Tuning a nanobody against a DUF2007 domain-containing protein

The nanobody covers a patch of its target, a DUF2007 domain-containing protein from Bacteroidota, made up of a strand near the N-terminus, the loop that follows it and nearby helical surface.

Target sequence: MSNWNSVFKTSIQHQAEIVKDVLLDNNIEAVLLNQKDSSYHFGSMEVKVEQSNVIKALKIIGDLDFS

Starting nanobody: EVQLVESGGGLVQPGGSLRLSCAASGFTFSDYFMSWVRQAPGKGLEWIGTIYGSGLTFYNPSLKSLVTISRDNSKNTLYLQMNSLRAEDTATYYCAADRVLVAYSQVELLEYWGQGTTVTVSS

Folding the sequences together gives this model.
């Protein structure tokens, strides 16, 4: 997993799950990481993709509307 | 030590234009997502847009026609060009940075923040 990069961060698990599902629907493998970094980021969720998919993933995520 | 310093704010007339700058230090600028966020007096934080080191840029759809975000990685500087300014654009404008794209509804998760620069649009 050394080439996996976080492309999305949120404190709301449902938003991370939507992002993961949308990426999978676009044939981009994605994993969720529950980032409990005690330093500064309580309860954040990160979505990771392989390096080769970072730009494609960012474009897909950037079109999502989280209100 | 990470530092983000905004500049370029001030008083501008309605219909005017203004360019804000954010000088960054203490991290590898080209590896970070850089964001502009504003806060009008008495209001919550409003995401303006985010630009990645590659130049890939995302905008708040309601502001997209009024703003252009750019970056100069050789100068470690982020820019916000604002045009056709209105009284409702009066706000403190913040520069922020994160290694990861942060959900725009949760800009409070952004890791590093500048002190802000104030823009007042008034005749």
């Amino acid at each position: 997993m050394s080439n996996w990069n976080s492309v999305f961060k949120t404190s709301i698990q449902h938003q991370a799950e939507i992002v993961k599902d949308v990426l999978l629907d676009n044939n981009i493998e994605a994993v969720l990481l529950n980032q409990k970094d005690s330093s500064y980021h309580f309860g954040s969720m990160e979505v990771k993709v392989e390096q080769s998919n970072v730009i494609k993933a960012l474009k897909i995520i950037g079109d999502l509307d989280f209100s | 030590e990470v530092q983000l310093v905004e500049s370029g704010g001030g008083l501008v007339q309605p219909g005017g234009s203004l360019r804000l700058s954010c000088a960054a230090s203490g991290f590898t600028f080209s590896d970070y997502f850089m964001s502009w966020v504003r806060q009008a007096p008495g209001k919550g934080l409003e995401w303006i847009g985010t630009i990645y080191g590659s130049g890939l840029t995302f905008y708040n759809p309601s502001l997209k026609s009024l703003v252009t975000i750019s970056r100069d990685n050789s100068k470690n500087t982020l820019y916000l060009q604002m045009n056709s300014l209105r009284a409702e654009d009066t706000a403190t404008y913040y520069c922020a940075a994160d290694r990861v794209l942060v959900a725009y509804s949760q800009v409070e998760l952004l890791e590093y923040w500048g002190q802000g620069t104030t823009v007042t649009v008034s005749s």

Residues are numbered sequentially along each chain, not by an antibody scheme. The binder's CDR1 and CDR2 loops meet the target helix around Leu58, while CDR3 follows the target's strand and loop from Ser6 to Ile12. All structures here are computed, and each outcome reflects a prediction about the interface, not a measured affinity. Every design is compared with the best so far, called the working design.

1. F33D, in CDR1, ranks worse than the starting nanobody. Phe33 rests against the target's Leu58, and with aspartate there the binder cannot be placed reliably. A short, charged side chain is probably a poor partner for leucine.

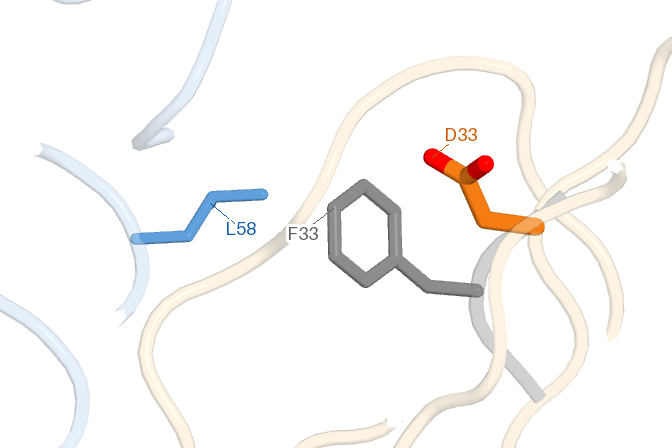
F33D beside target Leu58, with the old side chain in gray, the new one in orange and the target in blue. Here and below, any dashes link polar atoms that lie close in one sampled model; some don't hold up in repeat predictions, and the text doesn't count them.

2. L101F, in CDR3, leaves predicted binding about the same and is not kept. Phenylalanine preserves the backbone hydrogen bond to target Lys9 and reaches Ile61 as well as Leu58. Elsewhere, binder Leu109 gains contact with Lys9, while binder Leu56 and Gln106 give up some of their contacts, so gains and losses may cancel.

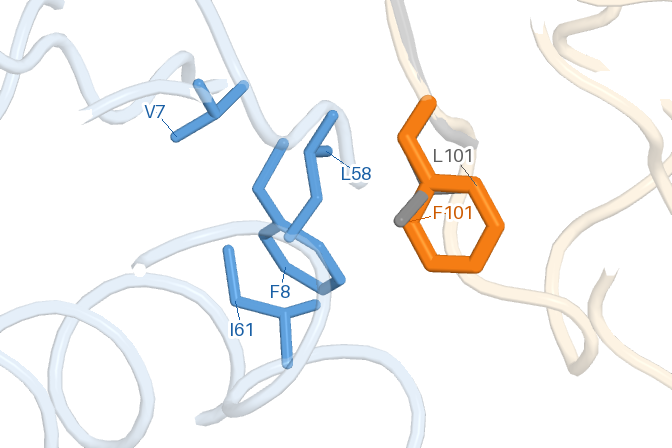
L101F among target Val7, Phe8, Leu58 and Ile61.

3. With S54R/E111A, the ranking is essentially unchanged, and the working design stands. Ser54 in CDR2 only grazes target Ile55, and arginine finds no lasting partner. Neither glutamate nor alanine at CDR3 position 111 engages the target consistently, so both sites appear peripheral.

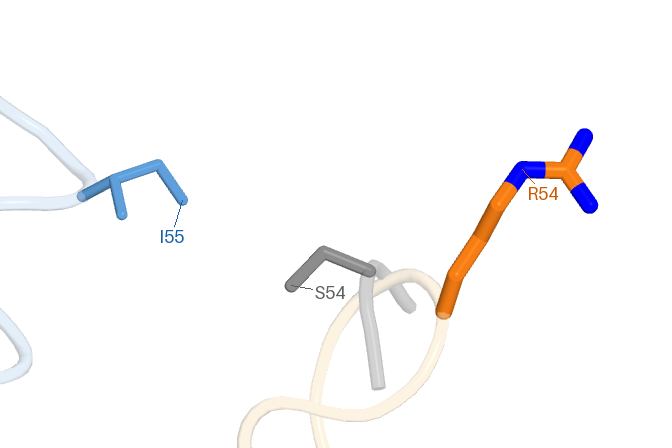
S54R near target Ile55.

4. L101G is predicted to diminish binding. Leu101 touches target Leu58 and pairs its backbone with that of Lys9, whereas the glycine variant has no dependable bound model. Glycine removes the nonpolar side chain and may also make this stretch of CDR3 too flexible.

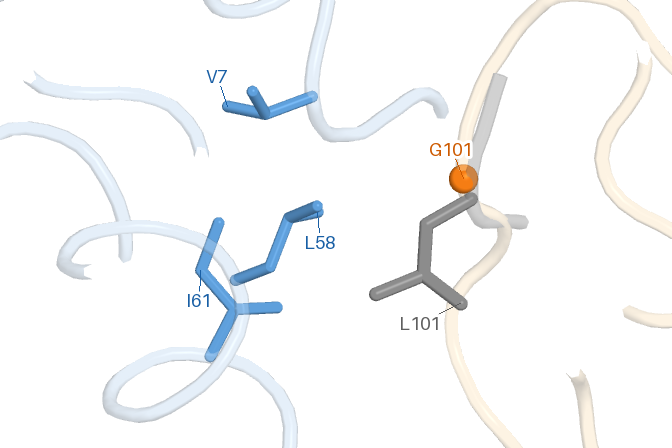
L101G with target Val7, Leu58 and Ile61.

5. F58V/A103Q ranks worse. The binder's Phe58 covers target Leu58 and Gly62, while its Ala103 sits against target Phe8 and bonds to the Lys9 backbone. The variant's placement is uncertain. Valine may be too short or glutamine too bulky, but their effects cannot be separated.

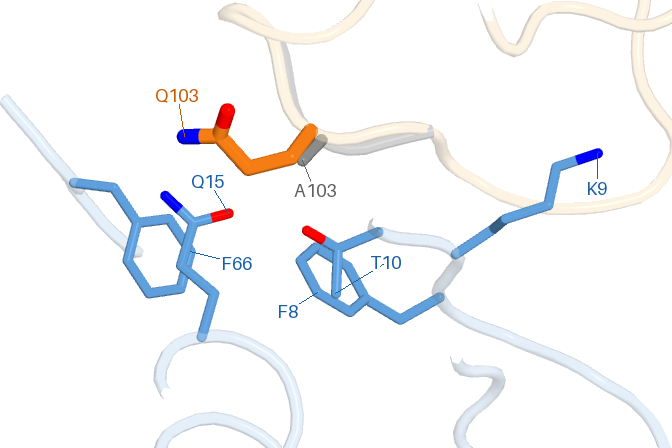
A103Q amid target Phe8, Lys9, Thr10, Gln15 and Phe66.

6. For Y52L/Q106L, predicted affinity is lower. Tyr52 in CDR2 lies on target Ile55 and Leu58, and Gln106 in CDR3 hydrogen-bonds to target Thr10, Ser11 and Gln15. No trustworthy arrangement emerges with the leucines. The missing ring, the missing amide or both could be responsible.

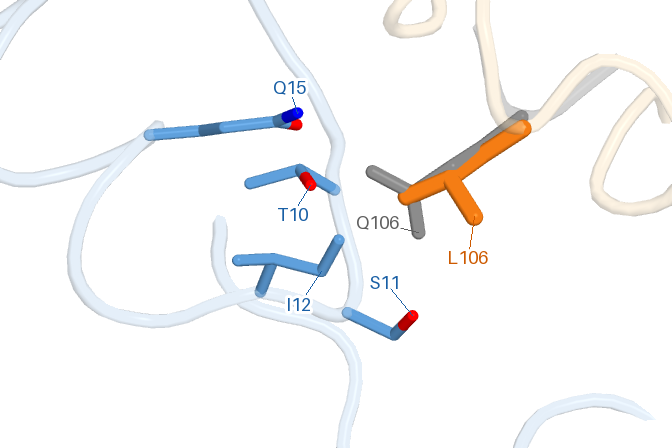
Q106L next to target Thr10, Ser11, Ile12 and Gln15.

7. V100T is predicted to boost binding and enters the working design. Val100 in CDR3 lies along the target strand from Ser6 to Lys9. Threonine has a similar shape but carries a hydroxyl, and it hydrogen-bonds to the Ser6 side chain and the backbone of Ser6, Val7 and Phe8. Satisfying these polar groups without adding bulk likely explains the gain.

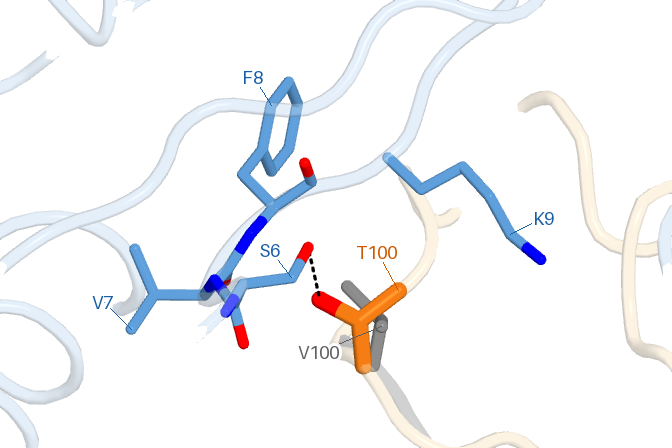
V100T alongside target Ser6, Val7, Phe8 and Lys9.

8. L56N, in CDR2, ranks far worse. Leu56 leans on the target's Leu58 and Lys59, and the asparagine variant lacks a convincing bound position. Although similar in size to leucine, polar asparagine is probably ill suited to the hydrocarbon parts of those side chains.

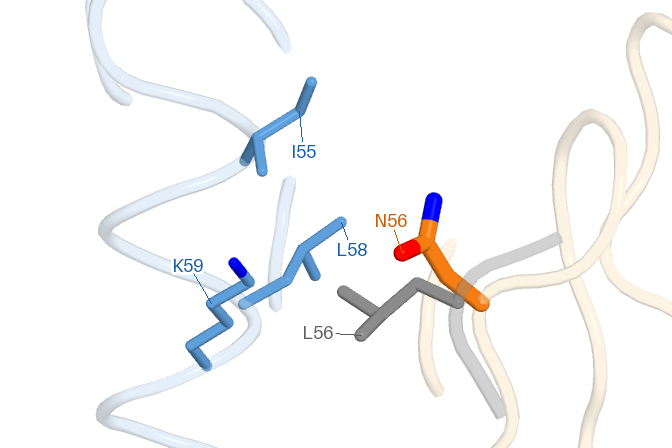
L56N by target Ile55, Leu58 and Lys59.

9. With Q106H, the modelled interface deteriorates. Histidine retains a hydrogen bond to target Ser11 and contact with Ile12, but loses glutamine's bonds to Thr10 and the Ser11 backbone. A rigid ring seems less able than a flexible amide to meet the polar groups of this loop.

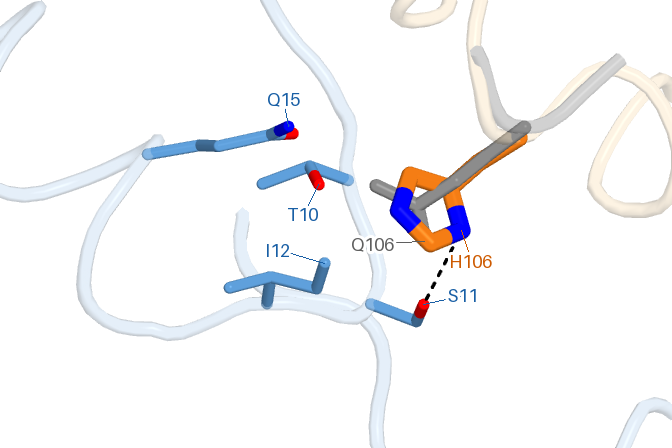
Q106H with target Thr10, Ser11, Ile12 and Gln15.

10. Y104K, in CDR3, gives higher predicted affinity and is carried forward. Tyr104 hydrogen-bonds to target Asp65 and the Phe66 backbone, and also lies against Phe66. Lysine merely brushes Asp65. Attraction between opposite charges might help, but the contacts do not explain the gain.

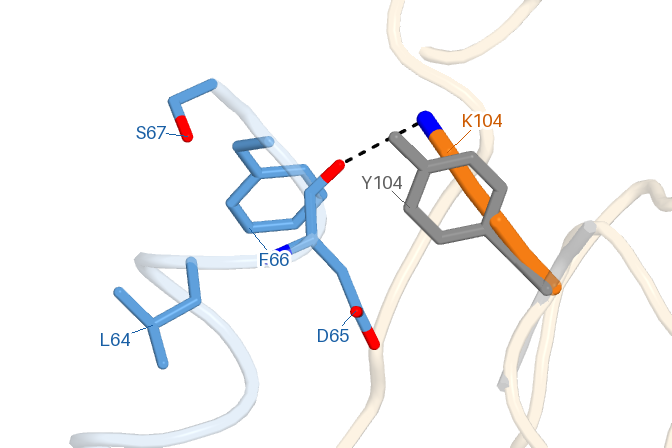
Y104K near target Leu64, Asp65, Phe66 and Ser67.

11. With L101F/K104P, the modelled interface improves, and both edits join the working design. Phe101 keeps the backbone bond to target Lys9 and trades contact with Leu58 for Phe8 and Ile61. Pro104 has no persistent target contact, and binder Gln106 loses its bond to target Gln15. Proline may stiffen CDR3, or the ring may fit better in this background. L101F alone was neutral earlier, so the credit belongs to the pair.

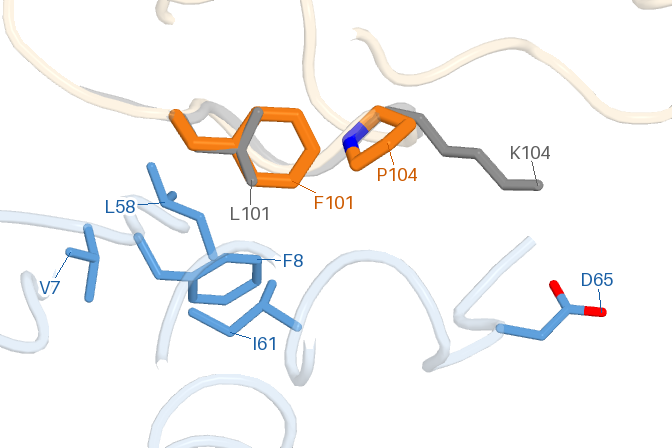
L101F/K104P with target Val7, Phe8, Leu58, Ile61 and Asp65.

12. D98Y is predicted to diminish binding sharply. Asp98 in CDR3 forms a salt bridge with target Lys9. Tyrosine still touches that lysine and hydrogen-bonds to it, which suggests that a neutral contact cannot stand in for the negative charge.

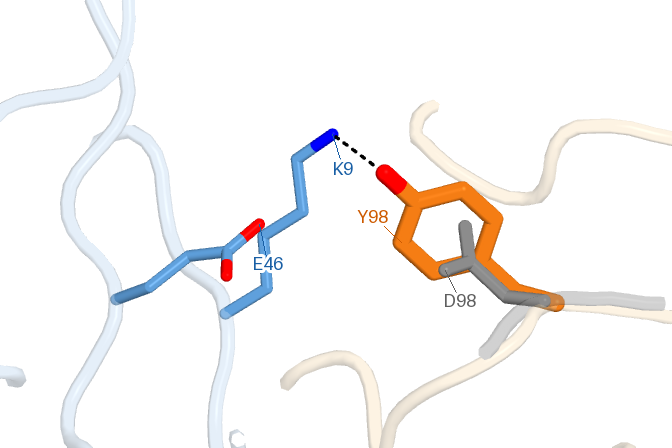
D98Y beside target Lys9 and Glu46.

13. Y52F/L109G ranks worse. Phe52 covers target Val54, Ile55 and Leu58 just as tyrosine does. In CDR3, however, Leu109 spans target Lys9, Thr10 and Ser11, while glycine scarcely reaches Lys9. The lost leucine is the likelier cause, though neither edit is tested alone.

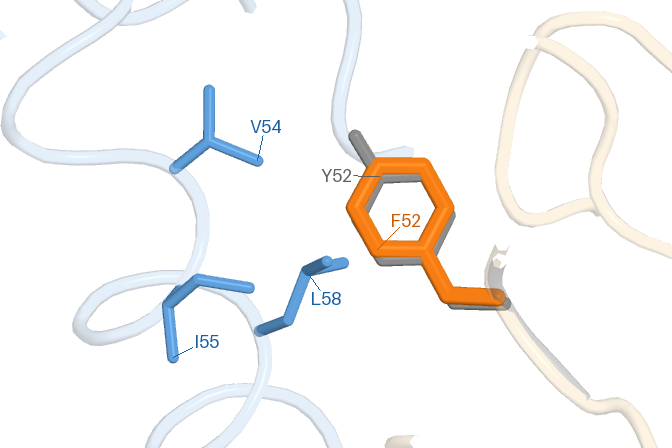
Y52F against target Val54, Ile55 and Leu58.

14. Under L56E/F101L, predicted affinity is much lower. Glu56 stays against target Lys59 but loses Leu58, and Leu101 returns from target Phe8 and Ile61 to Leu58. Binder Tyr52 also parts from target Val54. A charge beside the nonpolar patch may be costly, echoing L56N, but the reversion at 101 could contribute.

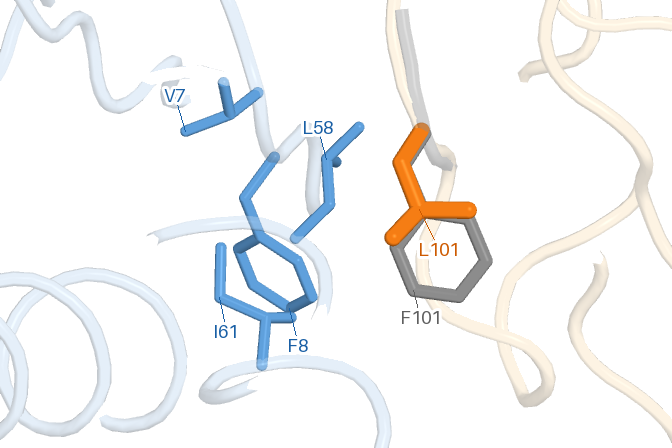
F101L among target Val7, Phe8, Leu58 and Ile61.

15. S54E/T100V is predicted to diminish binding. Glu54 makes no stable contact, Val100 lies on the target strand without threonine's hydrogen bonds, and binder Tyr52 loses target Val54. Given the result for V100T alone, removing the hydroxyl at 100 is the probable cause, although an effect of glutamate cannot be excluded.

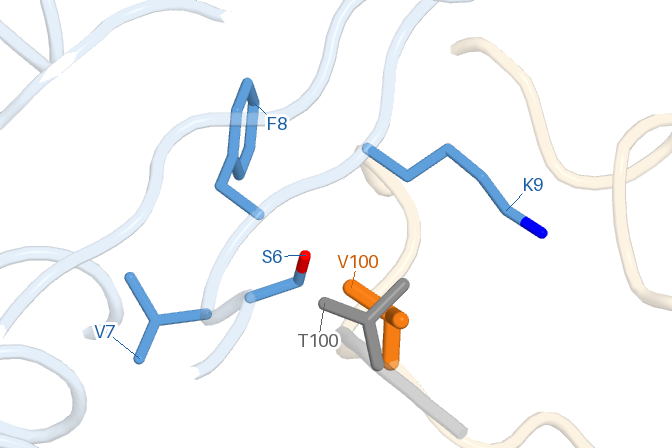
T100V along target Ser6, Val7, Phe8 and Lys9.

16. F33L ranks far worse. Leucine is nonpolar like the Phe33 that meets target Leu58, yet the complex can no longer be modelled with confidence. Since aspartate also fares poorly here, the site seems to need the size or flat shape of the ring.

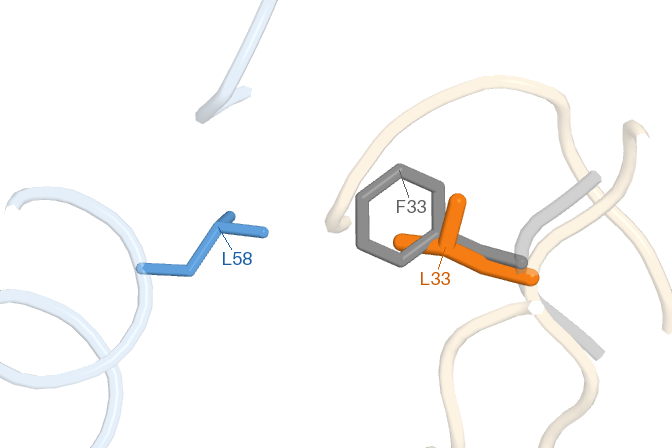
F33L next to target Leu58.

The best design overall is design 11, which carries V100T/L101F/Y104P relative to the start. It ranks far better than the starting nanobody, and its interface is predicted with confidence.

Final nanobody: EVQLVESGGGLVQPGGSLRLSCAASGFTFSDYFMSWVRQAPGKGLEWIGTIYGSGLTFYNPSLKSLVTISRDNSKNTLYLQMNSLRAEDTATYYCAADRTFVAPSQVELLEYWGQGTTVTVSS

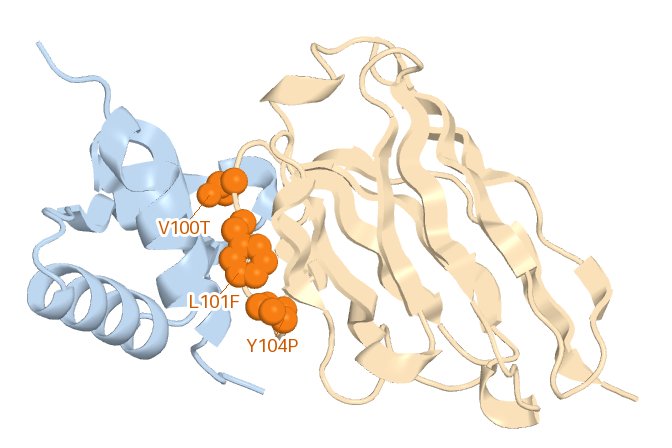
The final complex, with the target in pale blue, the binder in pale orange and the side chains of V100T/L101F/Y104P as orange spheres.

On the target helix around Leu58, the predictions favor a nonpolar cover: phenylalanine at binder position 33, leucine at 56 and, on weaker evidence from paired edits, aromatic rings at 52 and 58.

Along the target's strand and loop, they favor a CDR3 that matches the polar groups. Binder Asp98 pairs with target Lys9, Thr100 bonds to the strand backbone, and Gln106 bonds to the loop. The binder's Phe101 and Ala103 combine backbone bonds with nonpolar contact, and Leu109 adds packing beside them. Proline at 104 is favored together with Phe101 despite lacking a steady contact, while positions 54 and 111 appear to contribute little.

The predictions argue against replacing the ring at 33, placing polar side chains on the helix patch, introducing glycine where CDR3 side chains meet the target, and giving up the salt bridge at 98 or the hydrogen bonds at 100 and 106.